Client: How does an antibody grip a surface where exposed hydrophobic side chains lie among acidic groups, beside a helix bearing lysines? My target is a thiamine-binding protein domain-containing protein from Cellvibrionales.

Target: MQVTIDVSMYPFDKEFKAPIKKFISKINLHKDLEIETFPTSTVVQGDYWEAMEAIKDTISLCNDPPEKAVYVLKVIPDYEAM

Starting Fv: VH: QVQLVQSGAEVKKPGSSVKVSCKASGGIFRLYKYSWVRQAPGQGLEWMGWILPYLDLTNYAQKFQGRVIITADESSNTAYMELNSLKSEDTAVYYCAKIYRGVNSITGEVSGNYFDIWGQGTMVTVSS VL: DIVLTQTPLSLPVSLGDQASISCRSSQSLLRRNGDERLHWYLQKPGQSPKLLIYKASNRASGVPDRFSGSGSGTDFTLKISRVEAEDLGVYFCSQSLNPKLYTFGAGTKLELK

The two are predicted to dock like this:
């Protein structure tokens, strides 16, 4: 199943750029997914399980060391935004 | 309406560096990607890379990786392109351009992916 | 890299002529969402490029309807139904299939005979 997921990351720290750039760097290691970063979100497109696993793993990696943040996911099944 | 105004022409020696500026007005500077594209005399257009100022996020064409540094200053609404280790084949007009690319957060639709606004160009001449 | 081959490289015309410019891509520019990631720019003498056509067939704002784009996959065409003096210059096709990599055709110079 193909999916488009729009991921918005809101770090609690006022120095928000570094945590967001870390997420972008790590999620982009997933070469089987199409990934593009917009000003306020990153769009992930590809196989549903691969996309969700990539997001799950990237969030976990970005919380080591702990980084308090809110992640908002909009999941659009059977849709190709890109 | 967005406008892009570039710094003036430069003459450089081989092996030196050049830094070209691109000042944006009429829009929200930090929310657009700004690209650099060059054109050697009598030649076509060559994409060099882009920056998203909001995140200080860059992407460089492989040919220029290691030689180009693209930066932005939000306080002055200015993007910069620095090209190092200049050679005679780097003689060109250097353009900055705004990338039109967006996502509709309600519908999920992604639109654009082209250069909608261009600066006037900056001639860089590399000669011994 | 994706190579774009434009033909002809030079197109001499008289005002009022119909003009046709071809752009061929080394690989398909069709995205999964149905977009053709091929765009056209016009560079008038002494000026910077300006967007003319986006996504193969869509005219940019302010572009007259005498300009039309067509094609799909690997073969694309720009047509001008009646050439005017303001249309003279160099036409470039460009691809944006991968948003991290952009390439351009070599250009087609539209000039008076």
């Amino acid at each position: 199943m193909q999916v488009t997921i729009d991921v918005s990351m809101y770090p609690f720290d006022k120095e928000f750029k570094a945590p967001i750039k870390k997420f972008i760097s790590k999620i982009n290691l997933h070469k089987d997914l199409e990934i593009e970063t917009f000003p306020t979100s990153t769009v992930v497109q590809g196989d549903y399980w691969e996309a969700m696993e990539a997001i799950k793993d990237t969030i976990s990696l970005c919380n080591d060391p702990p980084e308090k943040a809110v992640y908002v996911l909009k999941v659009i099944p059977d849709y190709e935004a890109m | 309406q967005v406008q892009l105004v570039q710094s003036g022409a430069e003459v450089k020696k081989p092996g030196s560096s050049v830094k070209v500026s691109c000042k944006a007005s009429g829009g929200i500077f930090r929310l657009y990607k700004y690209s650099w594209v060059r054109q050697a005399p009598g030649q076509g257009l060559e994409w060099m890379g882009w920056i998203l100022p909001y995140l200080d996020l860059t992407n460089y064409a492989q040919k220029f990786q290691g030689r180009v540094i693209i930066t932005a200053d939000e306080s002055s609404n200015t993007a910069y392109m620095e090209l190092n280790s200049l050679k005679s084949e780097d003689t060109a007009v250097y353009y900055c351009a705004k990338i039109y690319r967006g996502v509709n957060s309600i519908t999920g639709e992604v639109s654009g992916n082209y250069f909608d606004i261009w600066g006037q160009g900056t001639m860089v001449t590399v000669s011994s | 890299d994706i190579v774009l081959t434009q033909t002809p490289l030079s197109l001499p015309v008289s005002l009022g002529d119909q003009a046709s410019i071809s752009c061929r891509s080394s690989q398909s520019l069709l995205r999964r969402n149905g977009d053709e990631r091929l765009h056209w720019y016009l560079q008038k003498p002494g000026q910077s490029p300006k967007l003319l056509i986006y996504k193969a067939s869509n005219r940019a704002s302010g572009v007259p309807d005498r300009f039309s784009g067509s094609g799909s996959g690997t073969d694309f065409t720009l047509k001008i139904s009646r050439v005017e003096a303001e249309d003279l210059g160099v036409y470039f096709c460009s691809q944006s299939l991968n948003p991290k990599l952009y390439t351009f055709g070599a250009g087609t110079k539209l000039e008076l005979k």

Consultant: It has to cover the greasy patches while finding partners for the charges it buries. All structures and binding outcomes here are computed predictions, not assay measurements. H: and L: mark the binder's heavy and light chains, each numbered sequentially; target residues have no prefix. Each trial is compared with the reference, the best design so far.

Client: After L:R31F and L:R32Y in CDR-L1, is the binder predicted to hold on more or less avidly?

Consultant: Far less avidly, the prediction says. The arginines form salt bridges with E34 and E80, respectively, which aromatic rings cannot replace. That may explain the loss, but the variant has no reliable pose, and neither mutation is isolated.

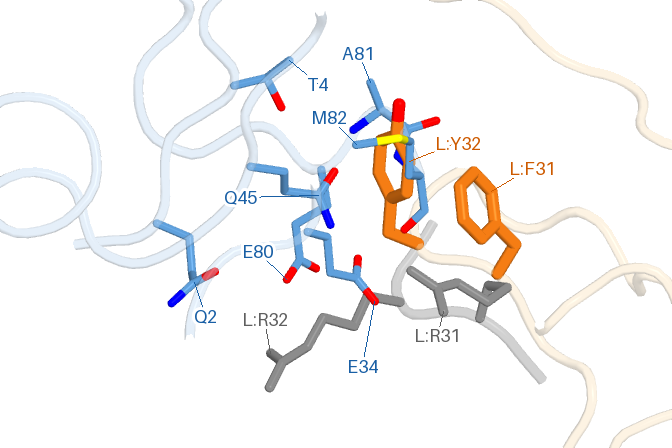
L:R31F and L:R32Y overlaid on the earlier pose near E34, E80 and M82, with old side chains gray, new ones orange and target residues blue. Dashes in these pictures mark polar contacts in a single prediction; the text goes by what most predictions agree on, which may be fewer bonds.

Client: Would L:K100Q in CDR-L3 make the binder better?

Consultant: Probably not; predicted binding is worse. Lysine hydrogen-bonds to N28 on the helix, whereas the shorter glutamine hardly reaches it. The bond from H:K33 to the T37 backbone also disappears, and new bonds elsewhere apparently do not compensate.

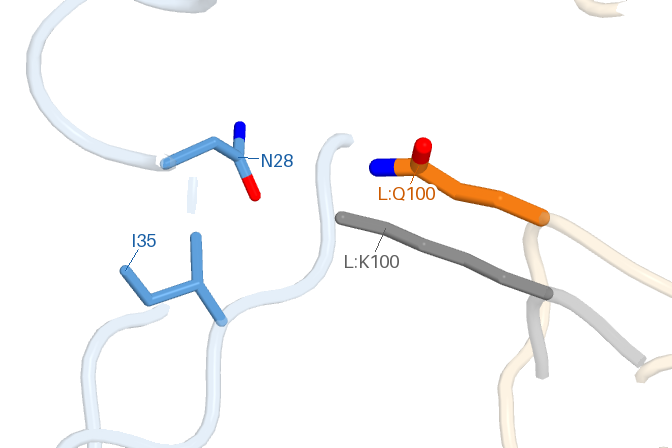
L:K100Q beside N28 and I35.

Client: Should I prioritize H:Y54K in CDR-H2 with H:R101N in CDR-H3?

Consultant: Yes, predicted binding rises, and this becomes the reference. H:K54 gives up tyrosine's contact with F16 but stays against P39 and hydrogen-bonds to its backbone. H:N101 keeps the F38 contact and loses the salt bridge to E36, which gains a hydrogen bond from H:N113. Either mutation could be responsible.

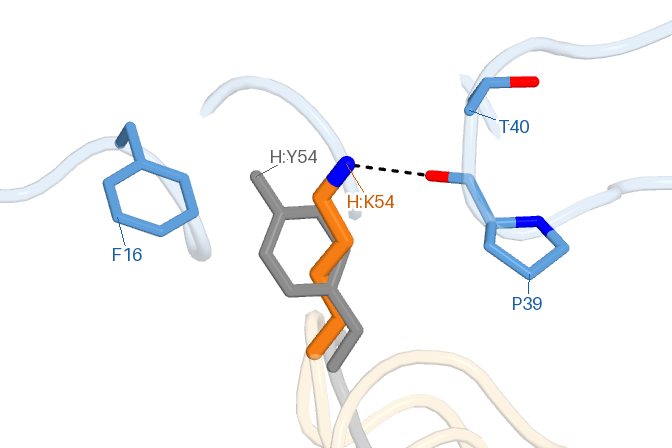
H:Y54K with F16, P39 and T40.

Client: Is weaker binding predicted for H:T107I in CDR-H3?

Consultant: No, comparable binding is expected, so threonine stays. A backbone hydrogen bond to Y79 gives way to hydrophobic contact with I76, and H:V110 loses its backbone bond to A81. The changes may cancel.

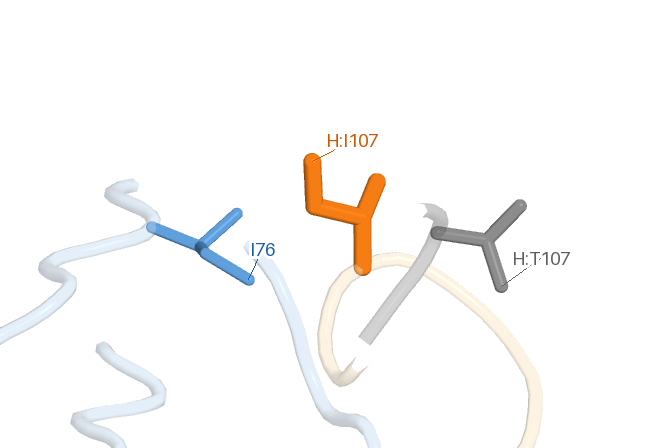
H:T107I next to I76.

Client: Does combining H:K33T, H:L52W, H:N101I and L:R31K enhance predicted binding?

Consultant: No, it reduces predicted binding. H:W52 spreads over T37, F38 and P39, H:I101 still meets F38, and L:K31 pairs with both E34 and E36. But hydrogen bonds vanish between H:K33 in CDR-H1 and T37, H:N113 and E36, and L:K100 and N28. The added contacts seem a poor exchange, though no single mutation can be blamed.

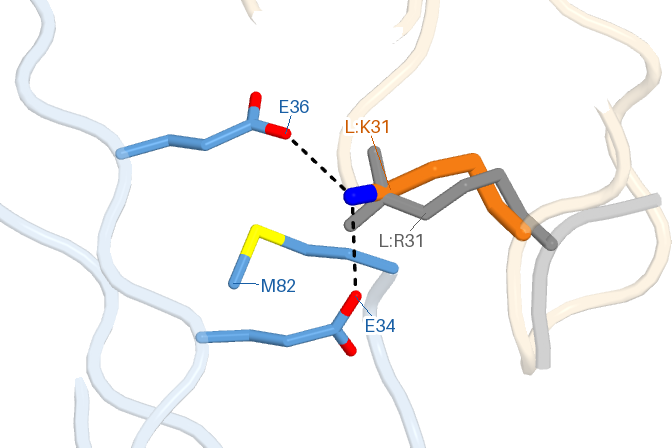
L:R31K with E34, E36 and M82.

Client: After L:R32G, is modelled binding more or less avid?

Consultant: Apparently neither; computed binding looks unchanged, and the reference stands. Glycine forfeits salt bridges to E34 and E80 but keeps the backbone hydrogen bond with M82. Exposed salt bridges often add little, because water already solvates their charges well, and that may apply here.

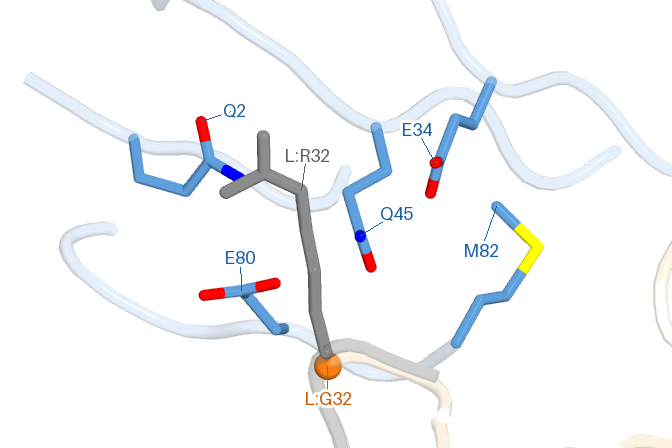
L:R32G near E34, E80 and M82.

Client: Would H:L55V in CDR-H2 improve the binder?

Consultant: Probably not; the prediction is about the same, so leucine stays. Both side chains rest against I20 on the helix, suggesting that a smaller aliphatic group suffices.

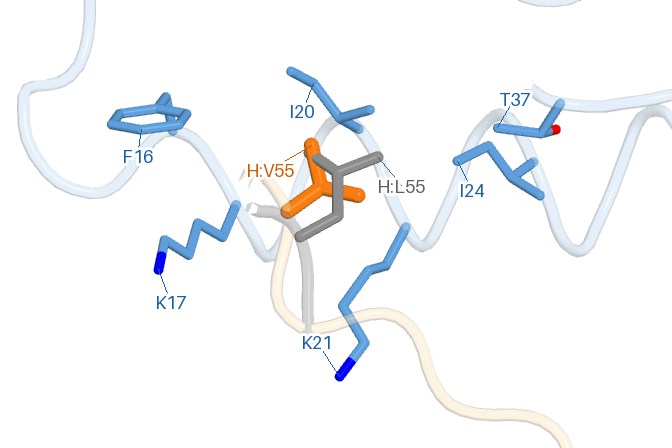
H:L55V facing K17, I20 and I24.

Client: Does H:E109R in CDR-H3 deserve priority?

Consultant: Yes, modelled binding rises, and the mutation is carried forward. Contacts do not explain it: a backbone hydrogen bond to Y79 goes, and arginine only grazes Y79 and A81. Replacing a negative charge with a positive one may suit this largely acidic surface.

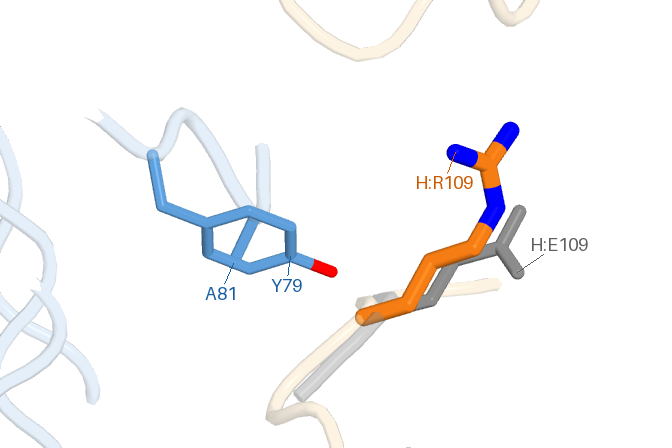
H:E109R beside Y79 and A81.

Client: Is weaker binding expected from H:P53A in CDR-H2?

Consultant: No, predicted binding is comparable, so proline stays. Proline and alanine both merely brush K17, which may leave little to gain or lose.

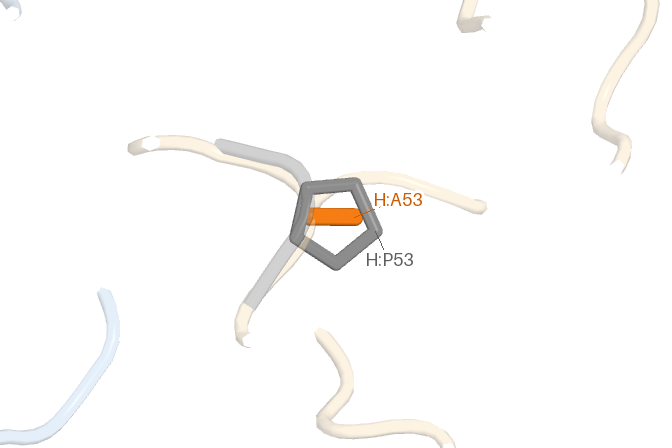
H:P53A, with no target residue close enough to be drawn.

Client: Do H:D56Q, H:L57S, H:V103L and L:N33V together enhance computed binding?

Consultant: No, they greatly reduce predicted binding. In the reference, H:D56 pairs with K17, H:L57 covers I24 and T37, H:V103 touches F38, and L:N33 hydrogen-bonds to the A81 backbone. Removing a charge, a hydrophobic contact and an amide together could be costly, but no dependable pose emerges to show which matters.

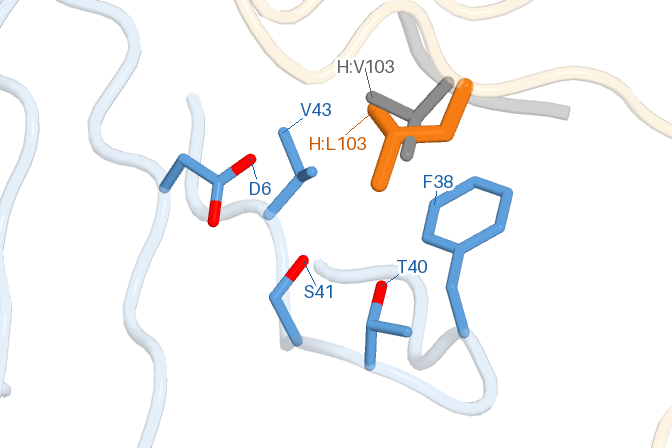
H:V103L near D6, F38 and S41.

Client: After H:V103R in CDR-H3, is predicted binding more or less avid?

Consultant: More avid, by prediction, and this becomes the reference. Like valine, arginine lies against F38, but it also reaches D6 for a salt bridge and S41 for a hydrogen bond. A hydrocarbon stem with a charged tip appears to suit this mixed patch, despite lost backbone bonds to K74 and M82 elsewhere.

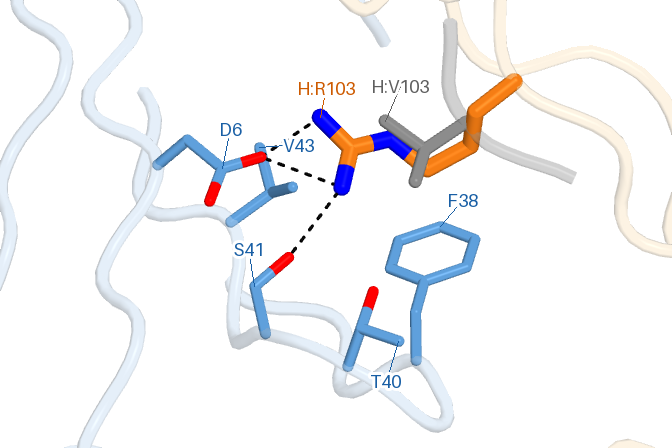
H:V103R with D6, F38 and S41.

Client: Would H:L31D in CDR-H1 make a better binder?

Consultant: Probably not; predicted binding is unchanged, and so is the reference. Either residue only skims P39, which may be why such different chemistry is tolerated.

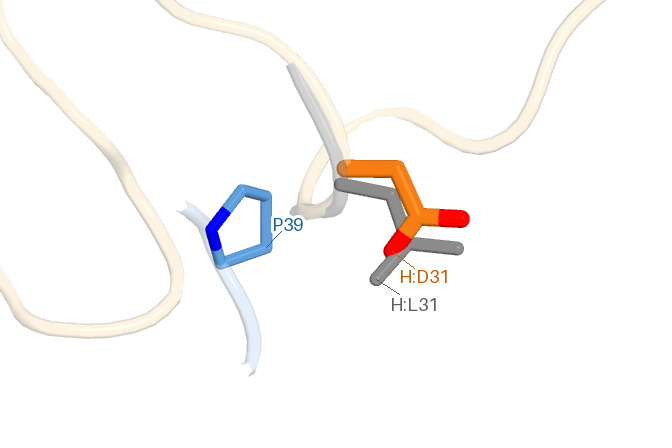
H:L31D beside P39.

Client: Should I prioritize H:L31D combined with H:G102S, H:G108A and L:R32G?

Consultant: Yes, computed binding rises, and all are carried forward. H:D31 remains marginal, and L:G32 drops the E80 salt bridge. In CDR-H3, where the glycines make little contact, H:S102 brushes F38 and H:A108 settles against D6. H:R103 adds packing with D6 and V43 and a hydrogen bond to T40. Since H:L31D and L:R32G are each neutral in earlier trials, the CDR-H3 pair plausibly helps, though neither is isolated.

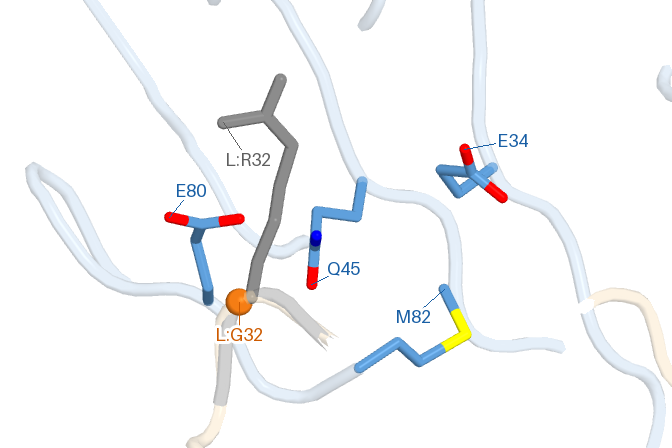
L:R32G with E34, Q45, E80 and M82.

Client: Is the variant with L:N33F in CDR-L1 predicted to bind less well?

Consultant: Yes, weaker binding is predicted. Asparagine hydrogen-bonds to the A81 backbone and nestles against A81 and M82. Phenylalanine contacts Y79 instead and cannot donate that bond, so the small amide seems the better fit.

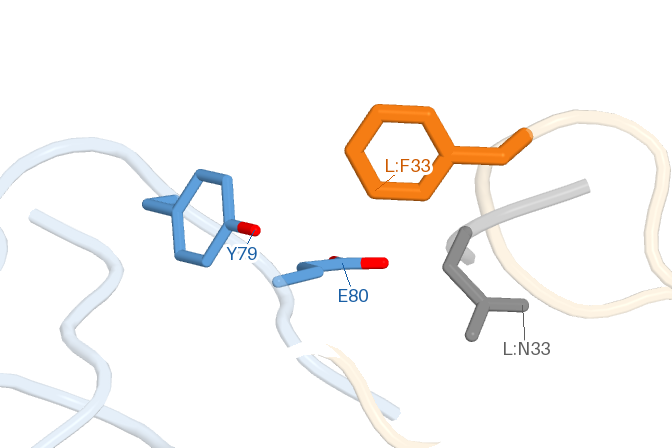
L:N33F near Y79 and E80, with the old binder overlaid on the new pose.

Client: Do H:P53E, H:K54L, H:L57V and H:A108V together enhance predicted binding?

Consultant: No, they reduce modelled binding. H:V108 extends its contacts from D6 to V43, I76 and A81. However, H:L54 loses the hydrogen bond to P39, H:V57 no longer reaches T37, and the backbone bond to K17 shifts from H:P53 to H:L54. The CDR-H2 losses may outweigh the extra packing.

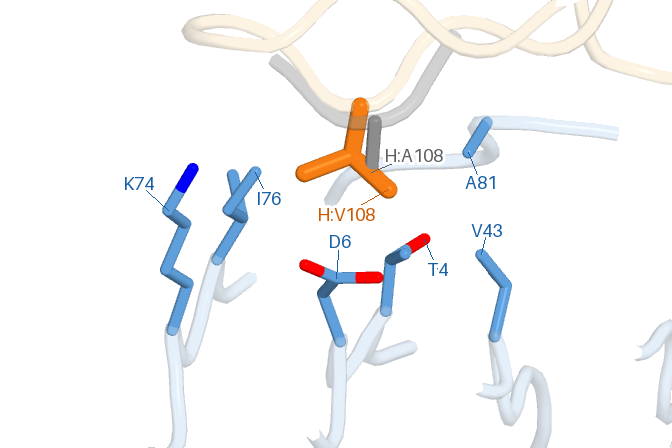
H:A108V among D6, V43, I76 and A81.

Client: After H:D31L, H:P53H, H:L55F and H:N113R, is computed binding more or less avid?

Consultant: Less avid, the prediction suggests. H:L31 meets P39, H:F55 reaches beyond I20 to I24, T37 and P39, and H:R113 turns the E36 hydrogen bond into a salt bridge. Meanwhile K17 loses its bonds with H:P53 and framework H:E74, and H:L52 leaves P39. Bulkier residues may displace their neighbors, but the culprit is unresolved.

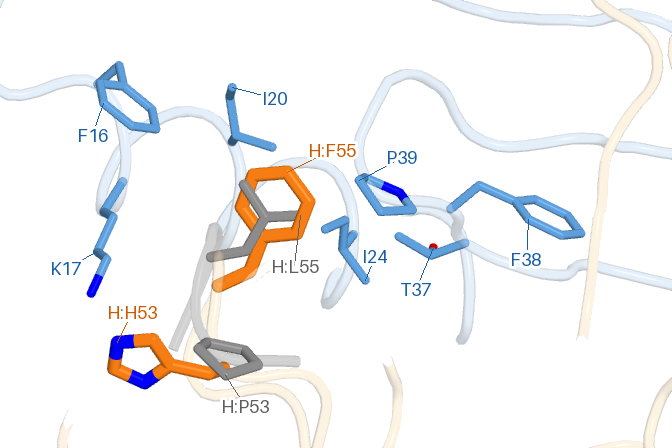
H:L55F and H:P53H near K17, I20, I24, T37 and P39.

Client: Would H:N113I in CDR-H3 make the binder better?

Consultant: Probably not; predicted binding is worse. Isoleucine cannot replace asparagine's hydrogen bond to E36 and finds no lasting contact. H:R103 also loses its T40 bond and its packing with D6 and V43, so the effect may spread through the loop.

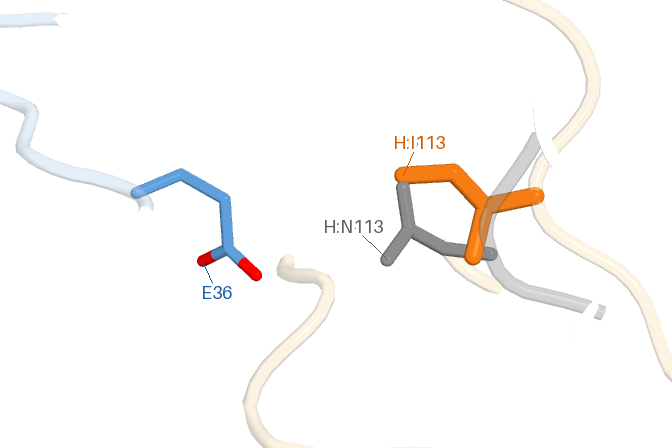
H:N113I beside E36.

Client: Which design is best overall?

Consultant: The one carrying H:L31D, H:Y54K, H:R101N, H:G102S, H:V103R, H:G108A, H:E109R and L:R32G. It is predicted to bind far better than the start, with a confidently modelled interface.

Its sequence: VH: QVQLVQSGAEVKKPGSSVKVSCKASGGIFRDYKYSWVRQAPGQGLEWMGWILPKLDLTNYAQKFQGRVIITADESSNTAYMELNSLKSEDTAVYYCAKIYNSRNSITARVSGNYFDIWGQGTMVTVSS VL: DIVLTQTPLSLPVSLGDQASISCRSSQSLLRGNGDERLHWYLQKPGQSPKLLIYKASNRASGVPDRFSGSGSGTDFTLKISRVEAEDLGVYFCSQSLNPKLYTFGAGTKLELK

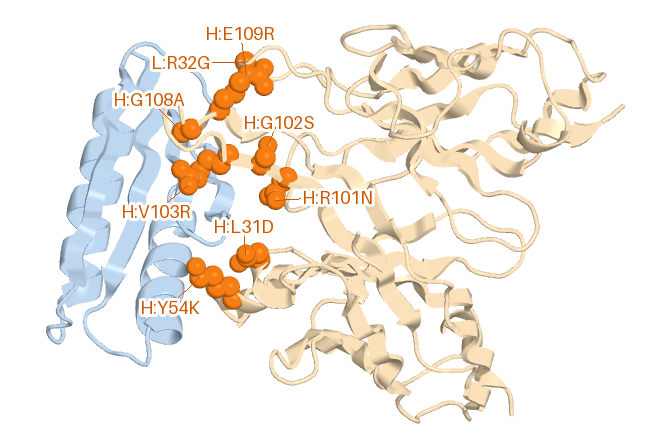
The final complex, with the target pale blue, the binder pale orange and mutated side chains as orange spheres.

Client: What does this target want from a binder?

Consultant: The predictions favor covering F38 while giving nearby acids polar partners: a long, positive H:R103 for D6, amides at H:N101 and H:N113 for E36, and hydrophobic H:V110 against F38 and M82. They also prefer H:R109 to glutamate. Aliphatic H:L52, H:L55 and H:L57 cover P39, I20 and I24, while H:K33, H:K54 and L:N33 donate hydrogen bonds to the target's backbone. Long, basic L:R31 and L:K100 reach E34 and N28.

H:D31 and L:G32 occupy more forgiving positions. The predictions argue against replacing L:N33 or H:N113 with hydrophobic residues, exchanging L:K100 for glutamine and, less certainly, crowding CDR-H2 with large rings. Extra packing is not expected to help when it costs well-placed hydrogen bonds.